Tuning a minibinder against a PadR family protein

The starting design is an 85-residue helical minibinder that sits with its second and third helices against the target, a transcription regulator PadR N-terminal domain-containing protein from a Candidatus Bathyarchaeota archaeon. Nothing here is measured: all structures and outcomes are computed predictions.

Target sequence: MYFNIIKELYKDDLLKIKMMKMSEMEEELVRGVIRNLSRLIILWILRQESRSGYNVLKEMQRLTEQKFHPGIVYPLLYELEDETFISGEWVRKNKRRIKRYTITEKGKELLNRLHRLFEFPMKEILHDFLSNKNS

Starting design: DELIEQMVKYMSKTGDEKDAELFKEYVEEEAKKAKTPEEQLKAKAKIAFVLKLMEPVGGETLEQVVKALINGDEAKALELIKKLN

Co-folded model of the target and the binder:
Amino acid sequence: MYFNIIKELYKDDLLKIKMMKMSEMEEELVRGVIRNLSRLIILWILRQESRSGYNVLKEMQRLTEQKFHPGIVYPLLYELEDETFISGEWVRKNKRRIKRYTITEKGKELLNRLHRLFEFPMKEILHDFLSNKNS
Amino acid sequence: DELIEQMVKYMSKTGDEKDAELFKEYVEEEAKKAKTPEEQLKAKAKIAFVLKLMEPVGGETLEQVVKALINGDEAKALELIKKLN
Repeated sequence: MYFNIIKELYKDDLLKIKMMKMSEMEEELVRGVIRNLSRLIILWILRQESRSGYNVLKEMQRLTEQKFHPGIVYPLLYELEDETFISGEWVRKNKRRIKRYTITEKGKELLNRLHRLFEFPMKEILHDFLSNKNS
Repeated sequence: DELIEQMVKYMSKTGDEKDAELFKEYVEEEAKKAKTPEEQLKAKAKIAFVLKLMEPVGGETLEQVVKALINGDEAKALELIKKLN
């Protein structure tokens, strides 16, 4: 008898909780996608011209509208350099040194391959998600 | 914290002005996140690693600072960074 009343009262709370969780999941998914694409974005930035780590970080923030810290960006630069997708050179600026990064031929090949891969499979995945969710 | 102060001092002396400012901002944000002593030690290791990546002049010594912090030897890390300053 009052089980029906409880279900009715609880129904609105369940919908609210579910919608809040879905909104949080969407934000986490978007951040995760941007984070996973950060290596691609770095390669694209450096394909345009050689840049310092500082300028890469600032350009990433401009392009993605996301805040980046050296603790995120510089380890990515290190990994890309260690795997020879980019090369770094210390250049004198006055009495100090800055590191300038340049994309390598290996990095350009990776960028071209990732561009094709993401363009085709991502479109198919998104179409599947939108079709199923819109039912 | 004296270790963090030494790392910021080193970057300010050896790095470009923009890099030093960026590093200082990162250090402040990272230190605020660390509450427990274990978190503080890990934060210092991350900060030292970023310092090593941003400034190569102290290369091998900075690598030893990072390794000391990963091993929990904060006193050794402090001794090493002081030699650079």

The binder's L22, Y26, F49, V50, L53 and M54 cover a largely nonpolar patch made of target Y54, L57, P70, G71, Y74, P75 and Y78. Around it, binder D16 forms a salt bridge with target K93, binder E29 hydrogen-bonds to target H69, and binder P56 rests on target W90. Each round changes binder residues in the parent sequence, meaning the best design so far, and is judged against that parent.

Round 1 tries D16Q, which I'd call a heavy loser for predicted binding. In the parent, this loop aspartate pairs with target K93 and lies against target I98. With glutamine, the binder cannot be placed with confidence. A neutral amide cannot form the salt bridge, which is a plausible cause.

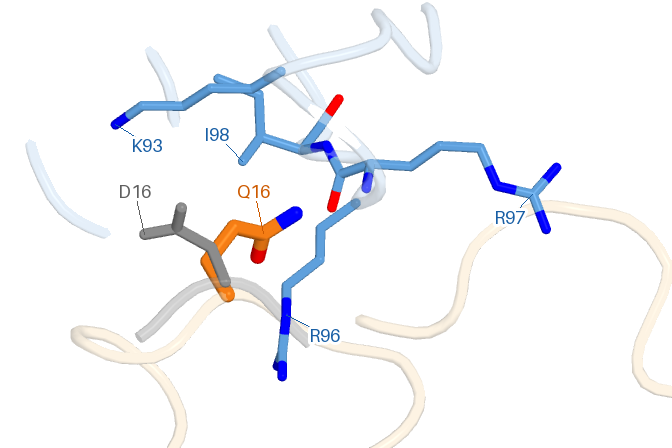
D16Q overlaid on the parent's pose, with the old side chain in gray, the new one in orange and target K93, R96, R97 and I98 in blue. Throughout, dashed lines are the polar contacts of just the one model drawn; some don't hold up in repeat predictions, and the text doesn't count them.

Round 2 examines L22K with M54K. Predicted binding is greatly diminished. The helix 2 leucine normally covers target Y54, L57 and P70, and the helix 3 methionine meets target Y74. The variant has no reliable pose, probably because charged lysines are costly to bury on this surface.

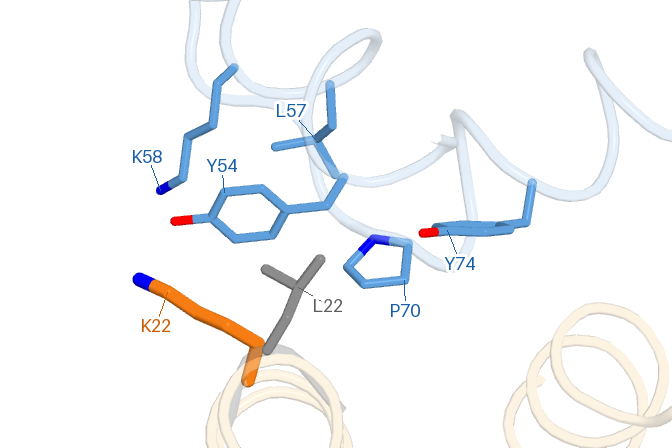
L22K overlaid on the parent's pose, near target Y54, L57 and P70.

Where K13L and V50A are made, in round 3, modelled affinity falls sharply. Binder K13 only grazes target R96, whereas V50, in helix 3, sits against target P70. Alanine may leave a gap there, but the pose is too uncertain to tell, and either change could be responsible.

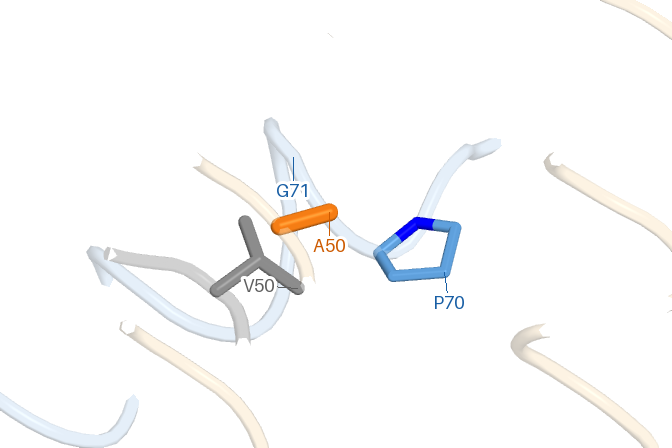
V50A beside target P70 and G71.

Round 4 pairs E5D with F49Y, and I'd call it a winner for predicted binding. Position 5, in helix 1, makes no lasting target contact before or after. In helix 3, tyrosine keeps phenylalanine's contact with target P75 and also reaches target I6, while binder Y26 picks up target H69. The slightly longer aromatic side chain is the likelier contributor, though it is not tested alone. Both changes enter the parent sequence.

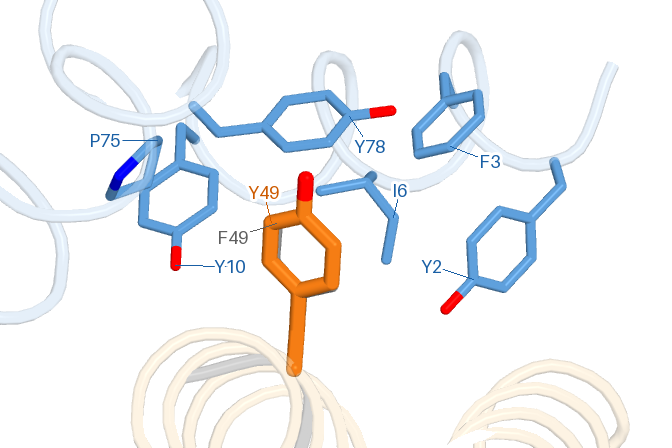
F49Y near target I6, P75 and Y78, with the earlier binder overlaid on the variant's pose.

Round 5 looks at E17H with Y26M, both in helix 2. They diminish computed binding. Position 17 just brushes target R96 either way. The tyrosine at 26 spreads across target H69, P70 and G71, while methionine reaches only P70, suggesting that this spot suits a broad ring better than a thin, flexible chain.

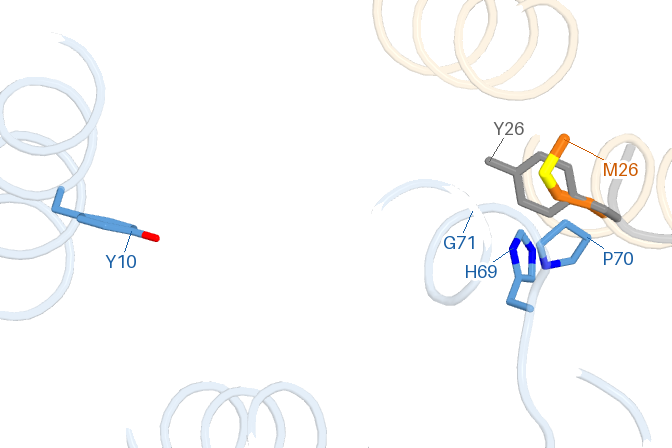
Y26M beside target H69, P70 and G71.

With K13R and L53Q in round 6, expected affinity drops steeply. Arginine at 13 is as marginal to target R96 as lysine is. In helix 3, leucine nestles among target Y74, P75 and Y78, but glutamine retains only Y78. A polar amide seems a poor match for that cluster of rings.

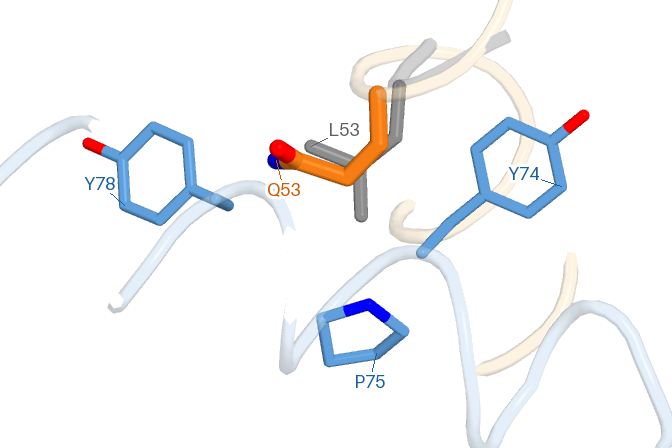
L53Q with target Y74, P75 and Y78.

Round 7 brings D19T and E29Y to helix 2, a pair I'd call a loser for predicted binding. Position 19 remains in only faint contact. Tyrosine at 29 still leans on target H69, but gives up glutamate's hydrogen bond to it and the salt bridge the parent makes to target K67. Binder D16 also loses its bridge to target K93, so weaker polar anchoring may explain the result.

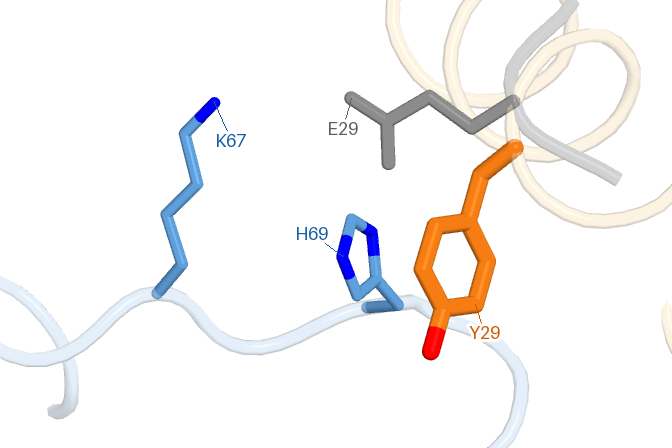
E29Y beside target K67 and H69.

Round 8 examines E29W with Y49M. Modelled binding is diminished. Tryptophan likewise touches target H69 without glutamate's polar bonds. Methionine at 49 lies against target Y2, I6, L9 and Y10 but leaves target P75. Its new neighbours apparently do not make up for what the pair gives away.

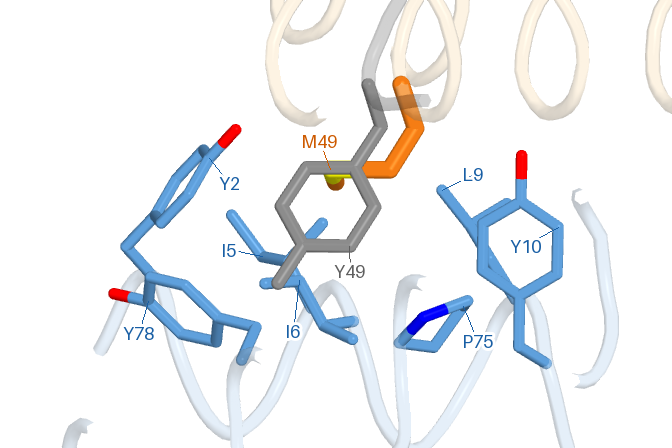
Y49M among target Y2, I6, L9, Y10 and P75.

Where D16R and L53V are made, in round 9, predicted affinity plunges. No dependable pose emerges, so any explanation rests on the parent. Arginine would bring a positive charge to target K93, and valine may be too short to span target Y74, P75 and Y78.

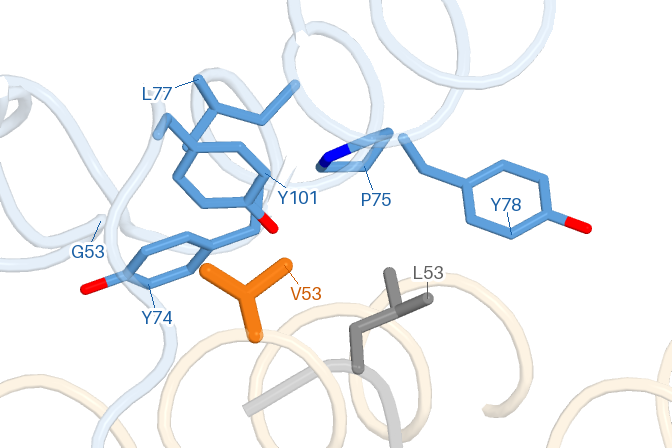
L53V near target Y74, P75 and Y78.

Round 10 tries Y26W alone, and I'd call it a winner for modelled binding. Tryptophan lies over target H69, P70 and G71 just as tyrosine does, and binder P56 gains a contact with target R97. The larger ring system probably covers the same surface more fully, helped by glycine having no side chain in the way. Y26W joins the parent sequence.

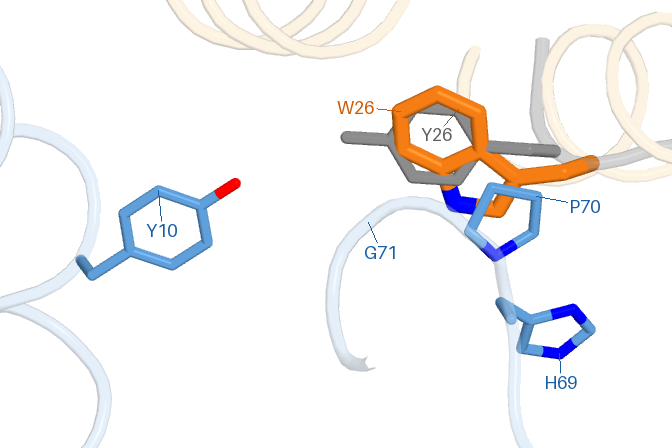
Y26W beside target H69, P70 and G71.

Round 11 tests D16E with Y49Q. They diminish predicted binding. Glutamate keeps the negative charge yet loses the bridge to target K93, so length seems to matter too. Glutamine at 49 lets go of target I6 and P75 and finds no steady partner. Binder K46 shifts from target Y10 to G71, and binder K67 and I70 part from target Y2 and I5.

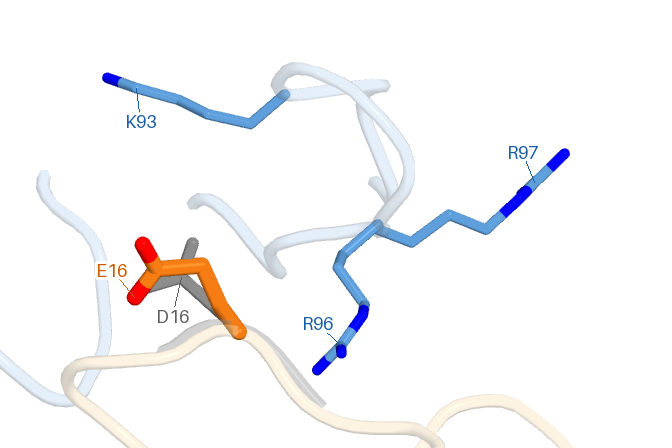
D16E near target K93, R96 and R97.

With P56K and E63Y in round 12, computed affinity falls a long way. The parent's loop proline rests on target W90 and R97, while E63, in helix 4, hardly reaches target Y2. Losing proline's compact, rigid ring could unsettle the loop, but the variant's placement is too uncertain to confirm it.

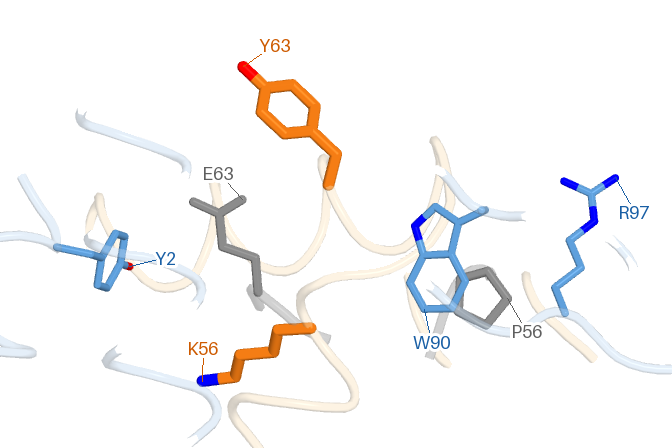
P56K and E63Y overlaid on the parent's pose, with target Y2, W90 and R97.

Round 13 combines E29F and M54T, which I'd call a heavy loser for expected binding. Phenylalanine cannot supply glutamate's bonds to target K67 and H69, and makes no stable contact. Methionine at 54 spans target P70 and Y74 in this parent, whereas the shorter threonine reaches only Y74. Both losses may contribute.

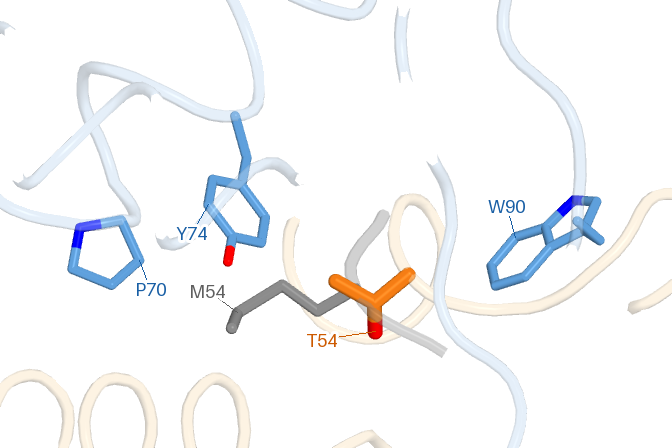
M54T with target P70, Y74 and W90.

Round 14 examines L53K with P56E. Predicted binding is greatly diminished. Lysine at 53, like glutamine, holds target Y78 but loses Y74 and P75. Glutamate at 56 stays on target W90 and forms a salt bridge with target R97, while binder D16 loses its own to target K93. The new charge pair appears unable to offset the damage.

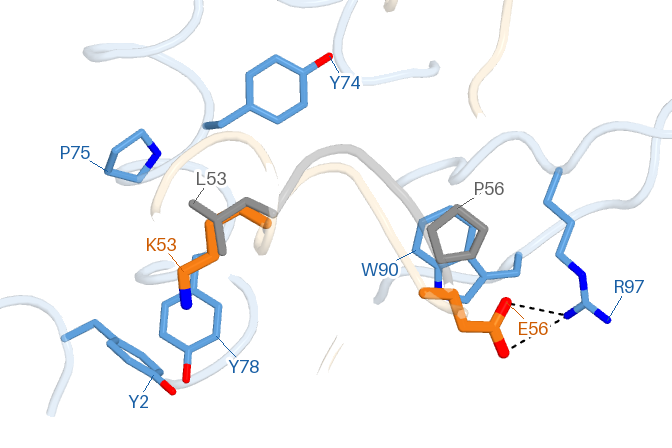
L53K and P56E with target Y74, P75, Y78, W90 and R97.

Where L22V and P56N are made, in round 15, modelled affinity declines. The shorter valine keeps target Y54 and P70 but misses L57, and asparagine keeps target W90 but misses R97. Binder Y49 also leaves target P75. The thinner packing seems to outweigh a new salt bridge from binder K46 to target D13.

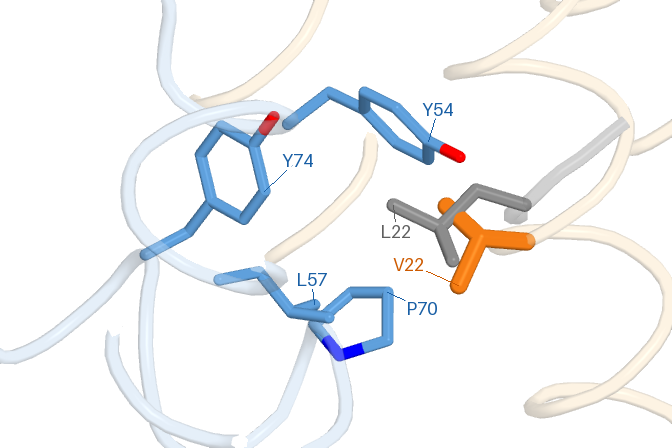
L22V near target Y54, L57 and P70.

Round 16 pairs D19E with E55L, and I'd call it a winner for predicted binding. By now the aspartate at 19 hydrogen-bonds to target Y74. Glutamate keeps that bond and, being a carbon longer, also lies against target Y54 and Y74. Loop position 55 only skims target W90 in either form, so the contacts point to D19E without isolating it. Both changes pass into the parent sequence.

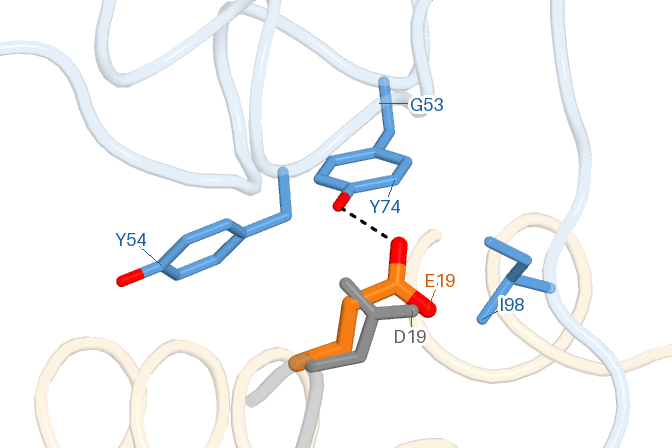
D19E beside target Y54 and Y74.

Round 17 looks at K18E in helix 2. Computed binding is essentially unaffected. Either side chain rests on target Y54, and glutamate adds a salt bridge to target K93, but binder E19 loses its packing against target Y74. The gain and loss may cancel, and the parent sequence keeps K18.

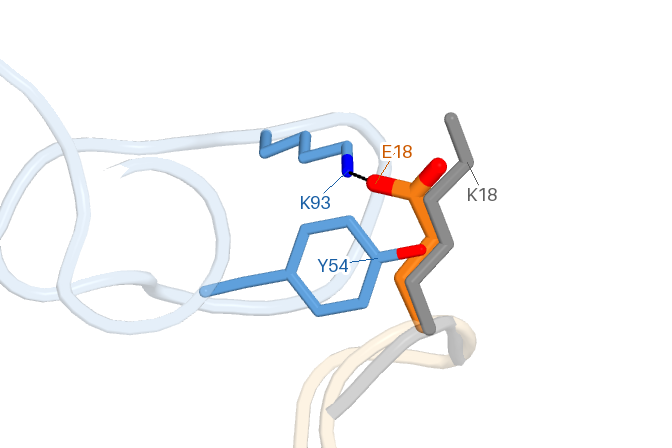
K18E with target Y54 and K93.

With L22Y and F23V in round 18, predicted affinity drops. Tyrosine keeps target Y54 and L57 and adds P70, which the neighbouring valine also meets more closely than phenylalanine does. Binder K46 and V50 gain contacts with target L9 and Y74, respectively. These gains do not explain the outcome, though the loss of binder E29's bridge to target K67 may play a part.

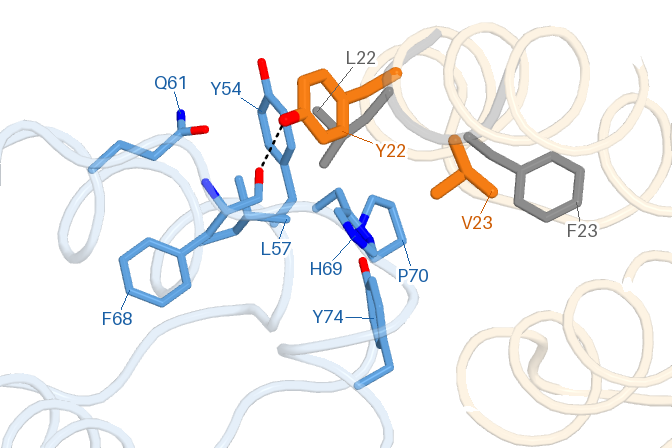
L22Y and F23V near target Y54, L57, P70 and Y74.

Round 19 tries E19Q with L53F, which I'd call a loser for modelled binding. Glutamine still touches target Y54 and hydrogen-bonds to target Y74, but no longer packs against the latter. Phenylalanine at 53 keeps only target Y78, hinting that this site needs a particular shape as well as a nonpolar side chain. Binder Y49 and E63 also lose target Y2.

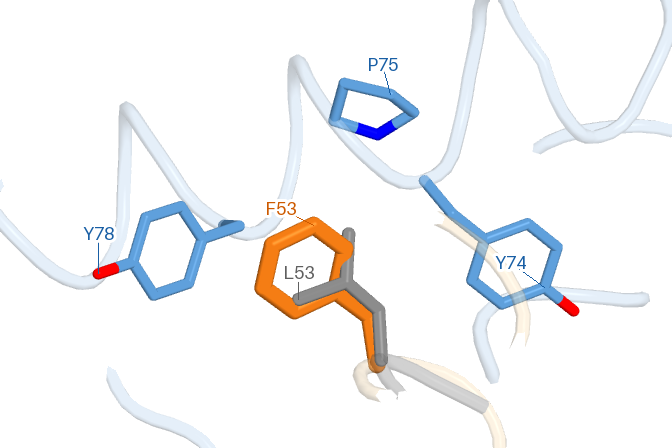
L53F with target Y74, P75 and Y78.

The best design overall comes from round 16. It carries E5D, D19E, Y26W, F49Y and E55L, has a confidently modelled interface, and is predicted to bind far better than the starting design.

Final design: DELIDQMVKYMSKTGDEKEAELFKEWVEEEAKKAKTPEEQLKAKAKIAYVLKLMLPVGGETLEQVVKALINGDEAKALELIKKLN

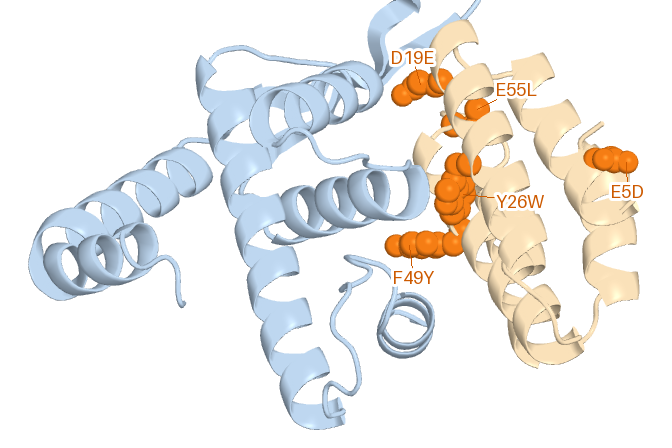
The whole final complex, with the target in pale blue, the binder in pale orange and side chains that differ from the start as orange spheres.

For this target, the predictions favor a closely fitted nonpolar centre. That means leucine at binder position 53 against target Y74, P75 and Y78, leucine at 22 against target Y54 and L57, and binder V50 and M54 around target P70. Large aromatics suit the flanks, with tryptophan at 26 over target H69, P70 and G71, and tyrosine at 49 between target I6 and P75.

Around that centre, they favor acids with a suitable reach: aspartate at 16 for target K93, glutamate at 19 for target Y54 and Y74, and glutamate at 29 for target K67. Proline at 56 suits target W90 and R97. Of these preferences, only those at 16 and 26 have support from single changes, and the rest are inferred from pairs. The predictions argue against putting polar or charged groups in the centre, shortening its side chains, swapping its leucines for rings, or trading the surrounding salt bridges for bulk.